# Editing a minibinder against carbon monoxide dehydrogenase

The target is carbon monoxide dehydrogenase from Pseudomonadota, possibly a single domain of it.

Target sequence: MKFSGAFTVPAPREAVYDRLADADFFASCVDGVHDLTAVGDGRYTATLETRIAYIKFKFAVEVSFVEQVAPKRIVAKAEGTPIGVVGRLTSTAAATLTEAGDATAVTYEIDVALAGKLGSIGQPVLKAKAKEMEKSFVKNLGDKFSAGPAVSADPADSRSEAQA

Starting binder: PSLEERIERAIREIEEFLSSEEGRRALAFDDEAQSEDYREALRDLARKLREPGPDADFIAEIAFSFLLKLRRRARQ

Predicted complex (target, then binder):
Amino acid sequence: MKFSGAFTVPAPREAVYDRLADADFFASCVDGVHDLTAVGDGRYTATLETRIAYIKFKFAVEVSFVEQVAPKRIVAKAEGTPIGVVGRLTSTAAATLTEAGDATAVTYEIDVALAGKLGSIGQPVLKAKAKEMEKSFVKNLGDKFSAGPAVSADPADSRSEAQA
Amino acid sequence: PSLEERIERAIREIEEFLSSEEGRRALAFDDEAQSEDYREALRDLARKLREPGPDADFIAEIAFSFLLKLRRRARQ
Repeated sequence: MKFSGAFTVPAPREAVYDRLADADFFASCVDGVHDLTAVGDGRYTATLETRIAYIKFKFAVEVSFVEQVAPKRIVAKAEGTPIGVVGRLTSTAAATLTEAGDATAVTYEIDVALAGKLGSIGQPVLKAKAKEMEKSFVKNLGDKFSAGPAVSADPADSRSEAQA
Repeated sequence: PSLEERIERAIREIEEFLSSEEGRRALAFDDEAQSEDYREALRDLARKLREPGPDADFIAEIAFSFLLKLRRRARQ
């Protein structure tokens, strides 16, 4: 299942790239992420708690950067293992940055796949959840860019929210 | 209860909910598109249970939990 969108940040592309490459910043935009921990070599672990069809799921998540071309492109891959049910969630998220005058246009694509018992969840249920997550992610991302610089530590995790 | 009994109950409860006054109230979101998405989600669960696969027990669990949450919403 694929999601895409675009937004504009009133900041230079290098500043936007630096924030998008910051995993603590990305994690702050994903509802339900906690315990983000860098484990080296562009890899991170975290816990994601979210609801699908009104059932609460808890995922152990591993995220890795697979492409970083500063200041214009970031690609990350995430794998989620649900706790207490057999299944797997995988995601690839790509962000492309282009200059738009004094601002930066960000376009993104996110691909999510569910396997095991999670893969038996029907498309209408997943569609409803995915639209909710996309709205929240875009809102959080925009709000935090307009709030100014936050204290940063390593790694990005917005790919986890895209995971339905 | 046997898996077959759980499947039959889940289908029956979905159908009864969708045709009930309680279901009508629980699914009356301000946004009608959201209301229809939820109805389609319940219909999809019932369809999957009528042609059960190896994950039918999990699908039934999703259906019961979804109905439980919606019934609680109707009481608020």

None of these binders has been made or assayed, so every structure and every effect on binding is a prediction.

## Binder helices 3 and 4

The first mutant, D44->N + K69->I, is disfavored by the calculation relative to the starting design. It removes a negative charge from binder helix 3 and a positive one from helix 4. Neither design docks in a reliable position, so there are no contacts to explain the difference.

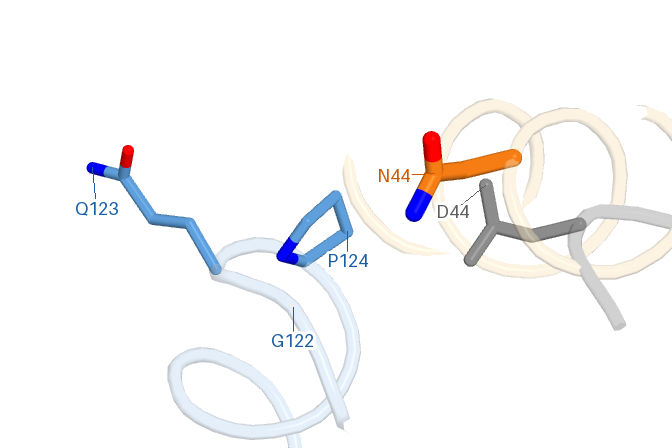
D44->N beside target G122, Q123 and P124, with the old side chain gray, the new one orange and target residues blue. Each close-up shows one of several predicted models, with close polar atoms joined by dashes; the text follows the consensus of the predictions, so the two can differ.

E40->F + I62->L is also disfavored. An acid on helix 3 becomes aromatic and an aliphatic side chain on helix 4 changes its branching, but the binder's placement remains uncertain.

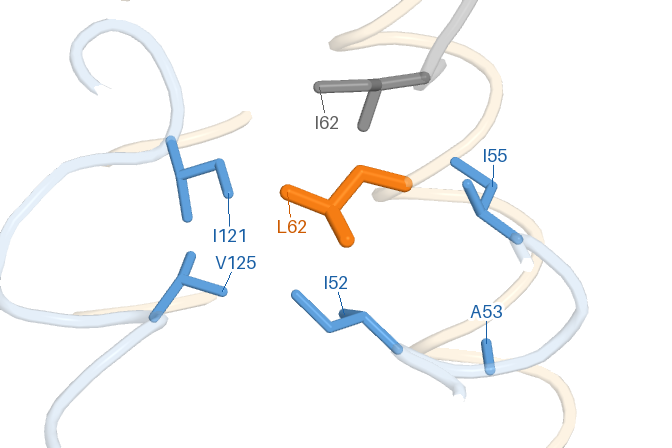
I62->L among target I52, A53, I55, I121 and V125.

The calculation disfavors D55->H + F58->D, leaving the start as the running best. In effect, an acid moves from a binder loop into helix 4 at the cost of an aromatic ring. Again, no trustworthy complex emerges.

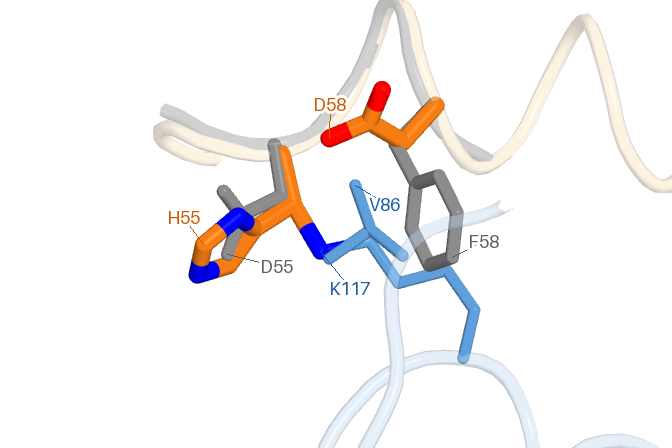
D55->H + F58->D near target V86 and K117, with the old binder superposed on the new pose.

S19->A + K69->F is strongly favored and becomes the running best. The binder now has a well-defined position, in which F69 lies against target loop residues A53 and Y54, while A19 on helix 1 makes no consistent contact. A phenyl ring plausibly suits a methyl group and a tyrosine ring better than a charged lysine does. Still, the edits arrive together, and alanine may help by stabilizing its helix.

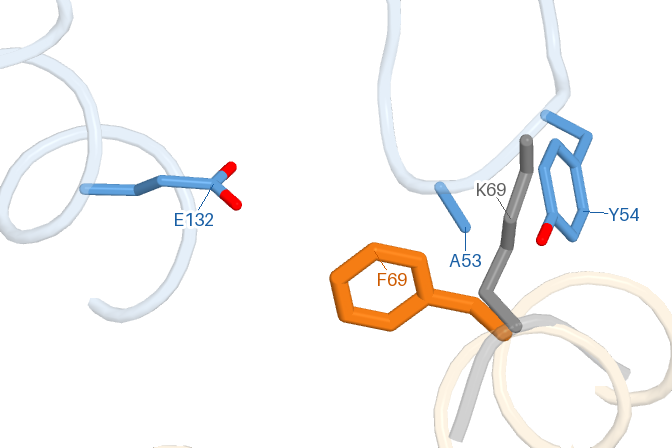
K69->F beside target A53, Y54 and E132, with the old binder superposed on the new pose.

## Around target Y54

Made on this new background, I59->Y + F69->Y is strongly disfavored. In the running best, binder I59 rests on target S120 and F69 on target A53 and Y54; with the two tyrosines, the defined placement is lost. The larger ring at 59 may crowd the interface, or the hydroxyl at 69 may be costly to bury.

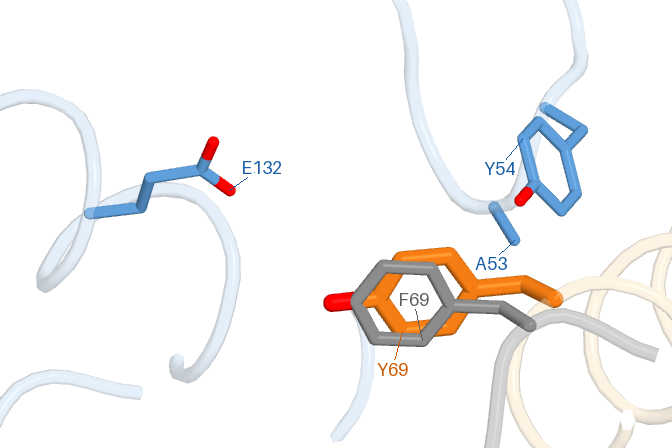
F69->Y with target A53, Y54 and E132.

The calculation also strongly disfavors L68->G + F69->Y. Glycine gives up the contact that L68 makes with target Y54, and Y69 keeps target Y54 but loses A53. Farther off, binder I62 picks up target I55, while binder D31 loses its salt bridge to target K135 and binder Q34 loses its hydrogen bond and packing there. A looser hold on the loop may thus disturb the rest of the interface, and glycine is a poor helix former besides.

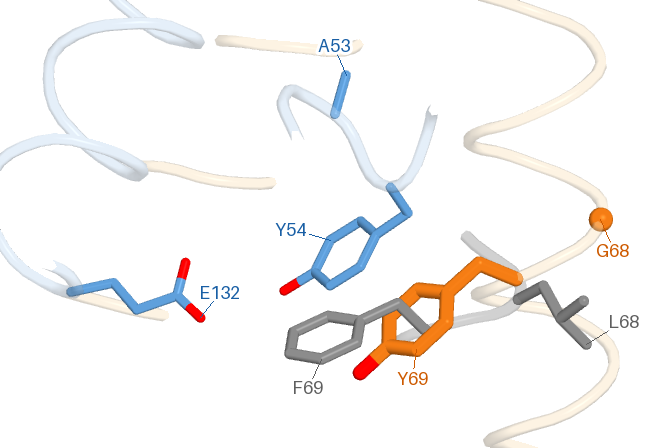
L68->G + F69->Y next to target A53, Y54 and E132.

Y38->E + L68->Y is heavily disfavored, and the binder no longer docks reliably. Before the edits, Y38 lies against target A128 and L68 against target Y54. Glutamate is probably a poor replacement, since it would cover an alanine with a charge close to target E132, though the bulkier residue at 68 could also contribute.

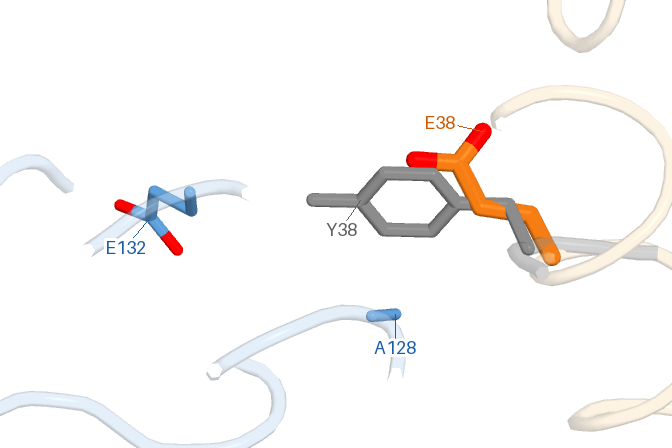
Y38->E with target A128 and E132.

## The target surface from K117 to A128

A33->I + D37->A is disfavored by a wide margin. Binder A33 has no persistent contact, but D37 packs against target K127 and A128 and forms a salt bridge with that lysine. The mutant has no dependable pose. Losing the charge pair is a likely reason, although a beta-branched isoleucine may also strain helix 3.

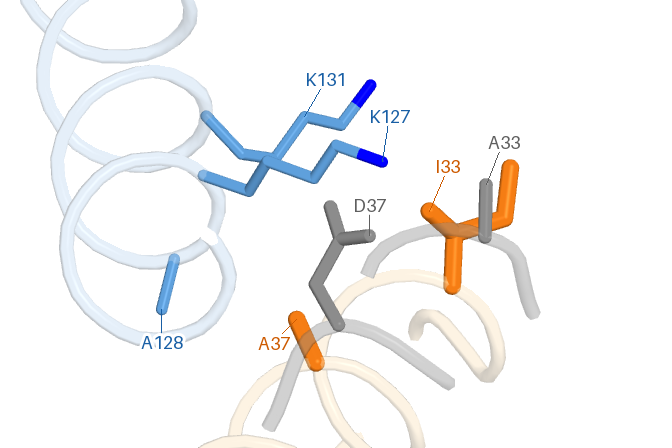
A33->I + D37->A near target K127, A128 and K131.

D37->W + F58->T is disfavored, and the binder docks differently. Residue 37 leaves target K127 and A128 for F57, K117, L118, S120 and I121, hydrogen bonding to the K117 backbone. This is largely the patch that binder F58 covers in the running best (target F57, K117 and I121), while T58 now touches target K58 instead. The patch seems to attract a large aromatic, but a well-surrounded tryptophan does not by itself make a better complex.

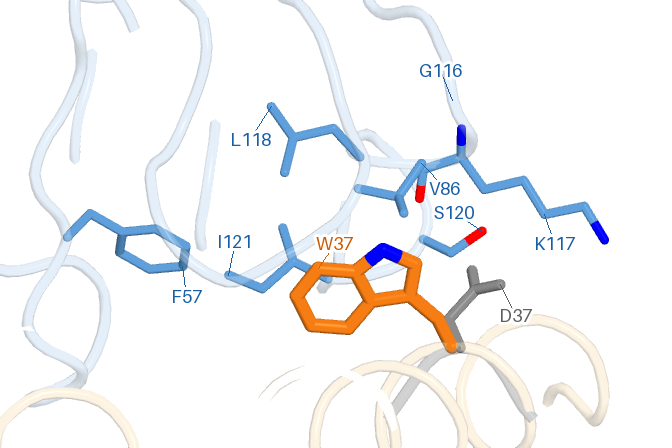
D37->W among target F57, K117, L118, S120 and I121, with the old binder superposed on the new pose.

The calculation strongly disfavors D55->N + F69->Y. Binder D55 normally sits against target K117 and S120, where its charge may complement the lysine, and F69 covers target A53 and Y54. The mutant cannot be placed with confidence. All three mutants carrying Y69 fare badly, which casts suspicion on the hydroxyl, although each has a second edit.

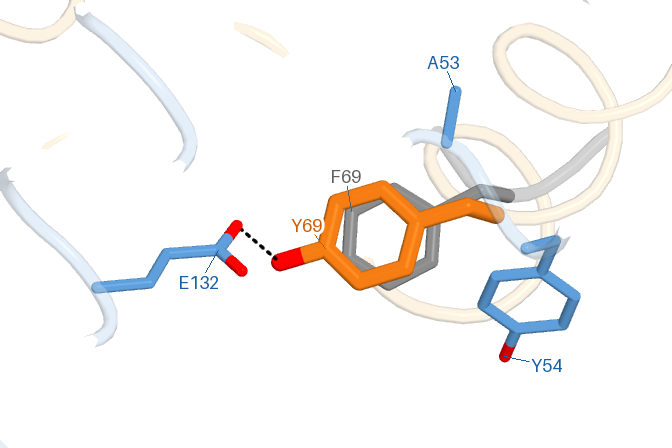
F69->Y alongside target A53, Y54 and E132.

D44->T + F58->L is strongly disfavored too. Threonine keeps the aspartate's contact with target P124, but leucine reaches only target K117, letting go of F57 and I121. Binder K48 and D55 gain hydrogen bonds to target S120, K48 also meets target I121, and binder Q34 stops packing against target K135. A reasonable reading is that these gains cannot repay the hydrophobic surface that the ring had covered.

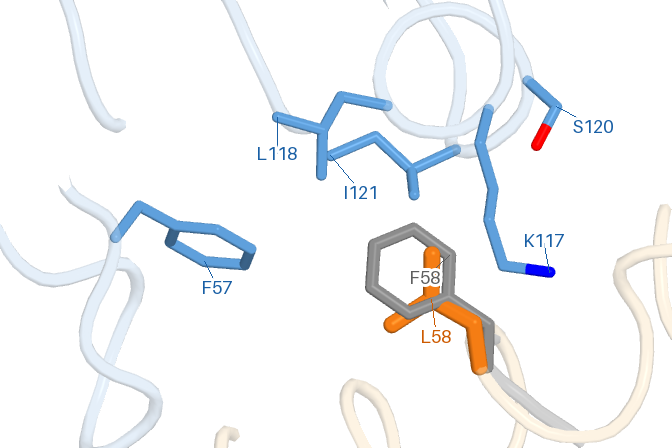
F58->L with target F57, K117, L118, S120 and I121.

A41->W + I59->N is heavily disfavored and leaves the docking unresolved. In the running best, binder A41 touches target V125 and I59 touches target S120. Where a methyl group already reaches the target, there is probably little room for tryptophan, and asparagine removes nonpolar surface at 59 as well.

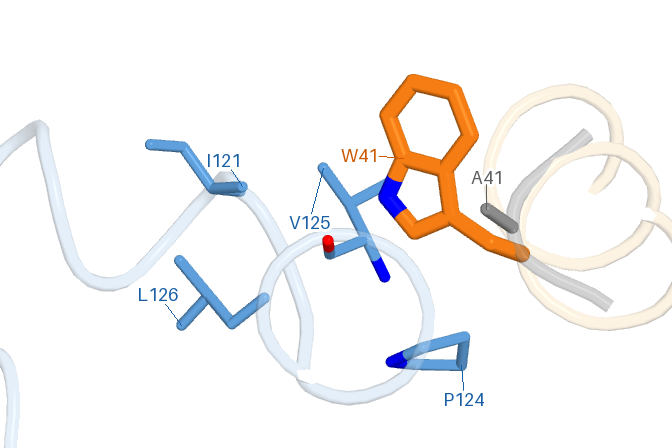
A41->W near target I121, P124, V125 and L126, with the mutant superposed on the earlier design's pose.

## Target I52 to F57 and the rim of the interface

I62->F + F66->I is disfavored by the calculation. Whereas I62 touches only target I121, F62 also reaches I52, I55, F57 and V125. Meanwhile I66 keeps target A53 but gives up the contacts of F66 with I52 and V125, and binder Q34 loses its packing against target K135. Moving the ring one helical turn seems mostly to redistribute the packing, and the contacts do not clearly explain the setback.

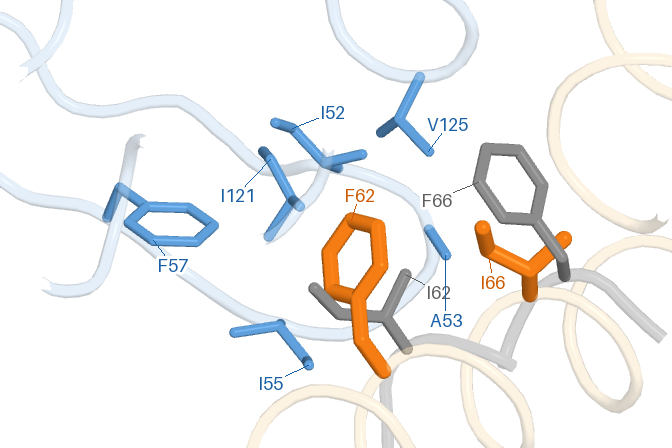
I62->F + F66->I among target I52, A53, I55, F57, I121 and V125.

The calculation favors D44->S + R72->D, and both edits join the running best. Serine keeps the contact with target P124. Like the arginine before it, D72 lies against target Y54, but it adds a hydrogen bond to that residue. Binder I62 also shifts from target I121 to I55. A carboxylate is a good acceptor for a tyrosine hydroxyl, which may account for the gain, but so might a smaller, neutral side chain beside the proline.

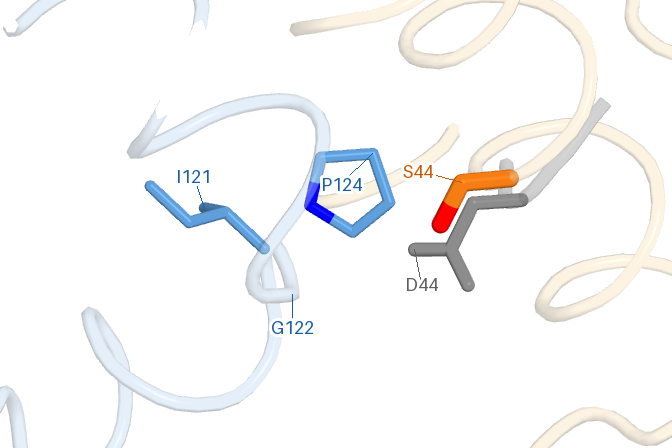
D44->S beside target I121, G122 and P124.

R9->A + F29->K is favored as well and is carried forward. These positions, on binder helices 1 and 2, make no lasting contact with the target before or after. Binder Q34 moves its hydrogen bond from target K135 to the backbone of A128, and binder F66 loses target I52 and V125. These rearrangements offer no clear explanation, and the benefit may lie within the binder itself.

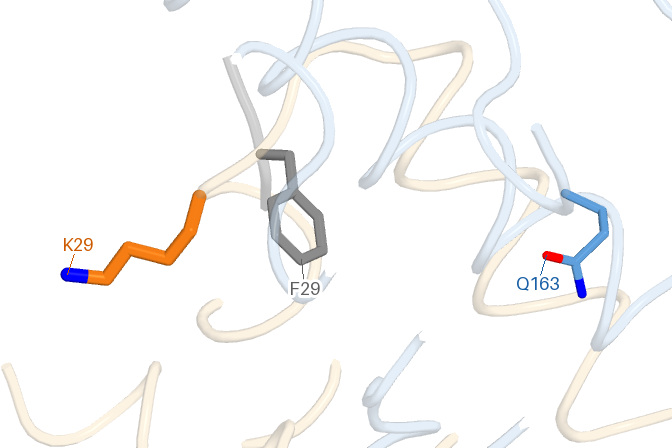
F29->K with target Q163.

E40->L + E61->V is strongly disfavored. Residue 40 only grazes target P124 in either form, and valine still touches target I55 as the glutamate does. What disappears is the hydrogen bond from binder S65 to the backbone of target Y54. Valine, a weaker helix former, may shift helix 4 enough to break it, though removing two acids could matter too.

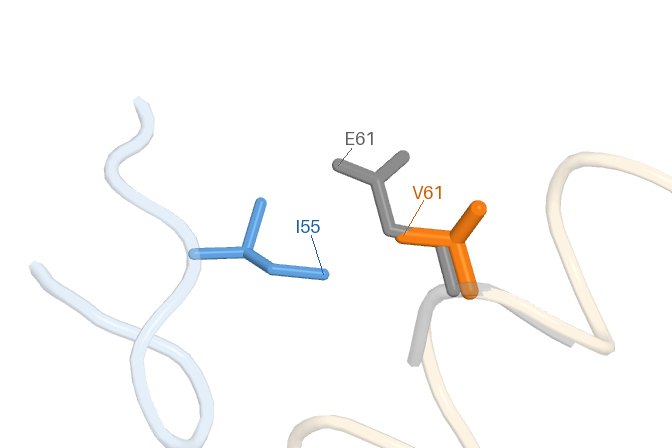
E61->V next to target I55.

The calculation heavily disfavors E40->N + A41->L, and no reliable pose survives. Binder E40 has only a glancing contact with target P124, whereas A41 sits directly against target V125. As with tryptophan at 41, crowding is a plausible cause, though asparagine may also weaken helix 3.

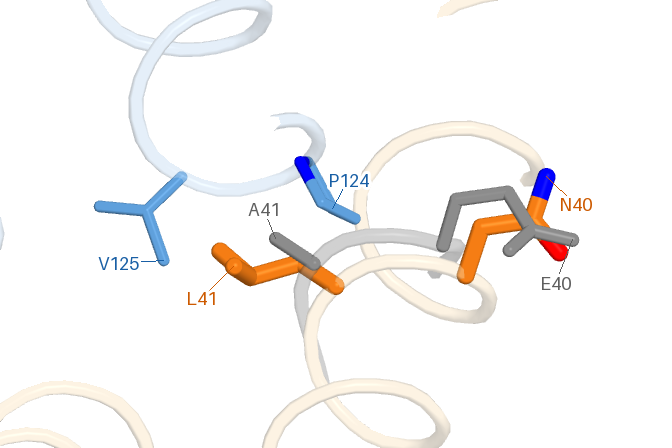
E40->N + A41->L near target P124 and V125.

## The interface as a whole

The best design overall carries R9->A + S19->A + F29->K + D44->S + K69->F + R72->D. The calculation strongly favors it over the start and predicts its interface with confidence.

Final binder: PSLEERIEAAIREIEEFLASEEGRRALAKDDEAQSEDYREALRSLARKLREPGPDADFIAEIAFSFLLFLRDRARQ

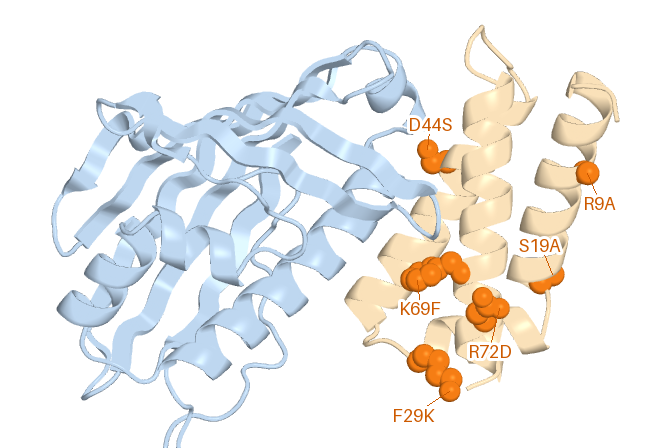
The final complex, with the target pale blue, the binder pale orange and the side chains that differ from the start as orange spheres.

The predictions favor a binder that meets this target with two helices. Helix 4 supplies mostly nonpolar side chains: F58 on target F57, K117 and I121, I59 on target S120, I62 on target I55, and F66, L68 and F69 around target A53 and Y54. Binder E61 also lies against target I55, while the short polar S65 and D72 hydrogen bond to target Y54.

On helix 3, the favored design has small residues, A41 and S44, against target V125 and P124, with L45 also on V125. Binder Y38 covers target A128 and hydrogen bonds to E132. Acids at binder positions 31 and 37 pair with target K135 and K127, and binder Q34 and K48 hydrogen bond to the target backbone.

Because the edits come in pairs, the warnings for single positions are inferences. The predictions argue against bulk at 41, a non-aromatic residue at 58, tyrosine at 69, glycine at 68, and giving up the acid at 37 or the ring at 38. They also disfavor several mutants that gain new contacts while surrendering established ones.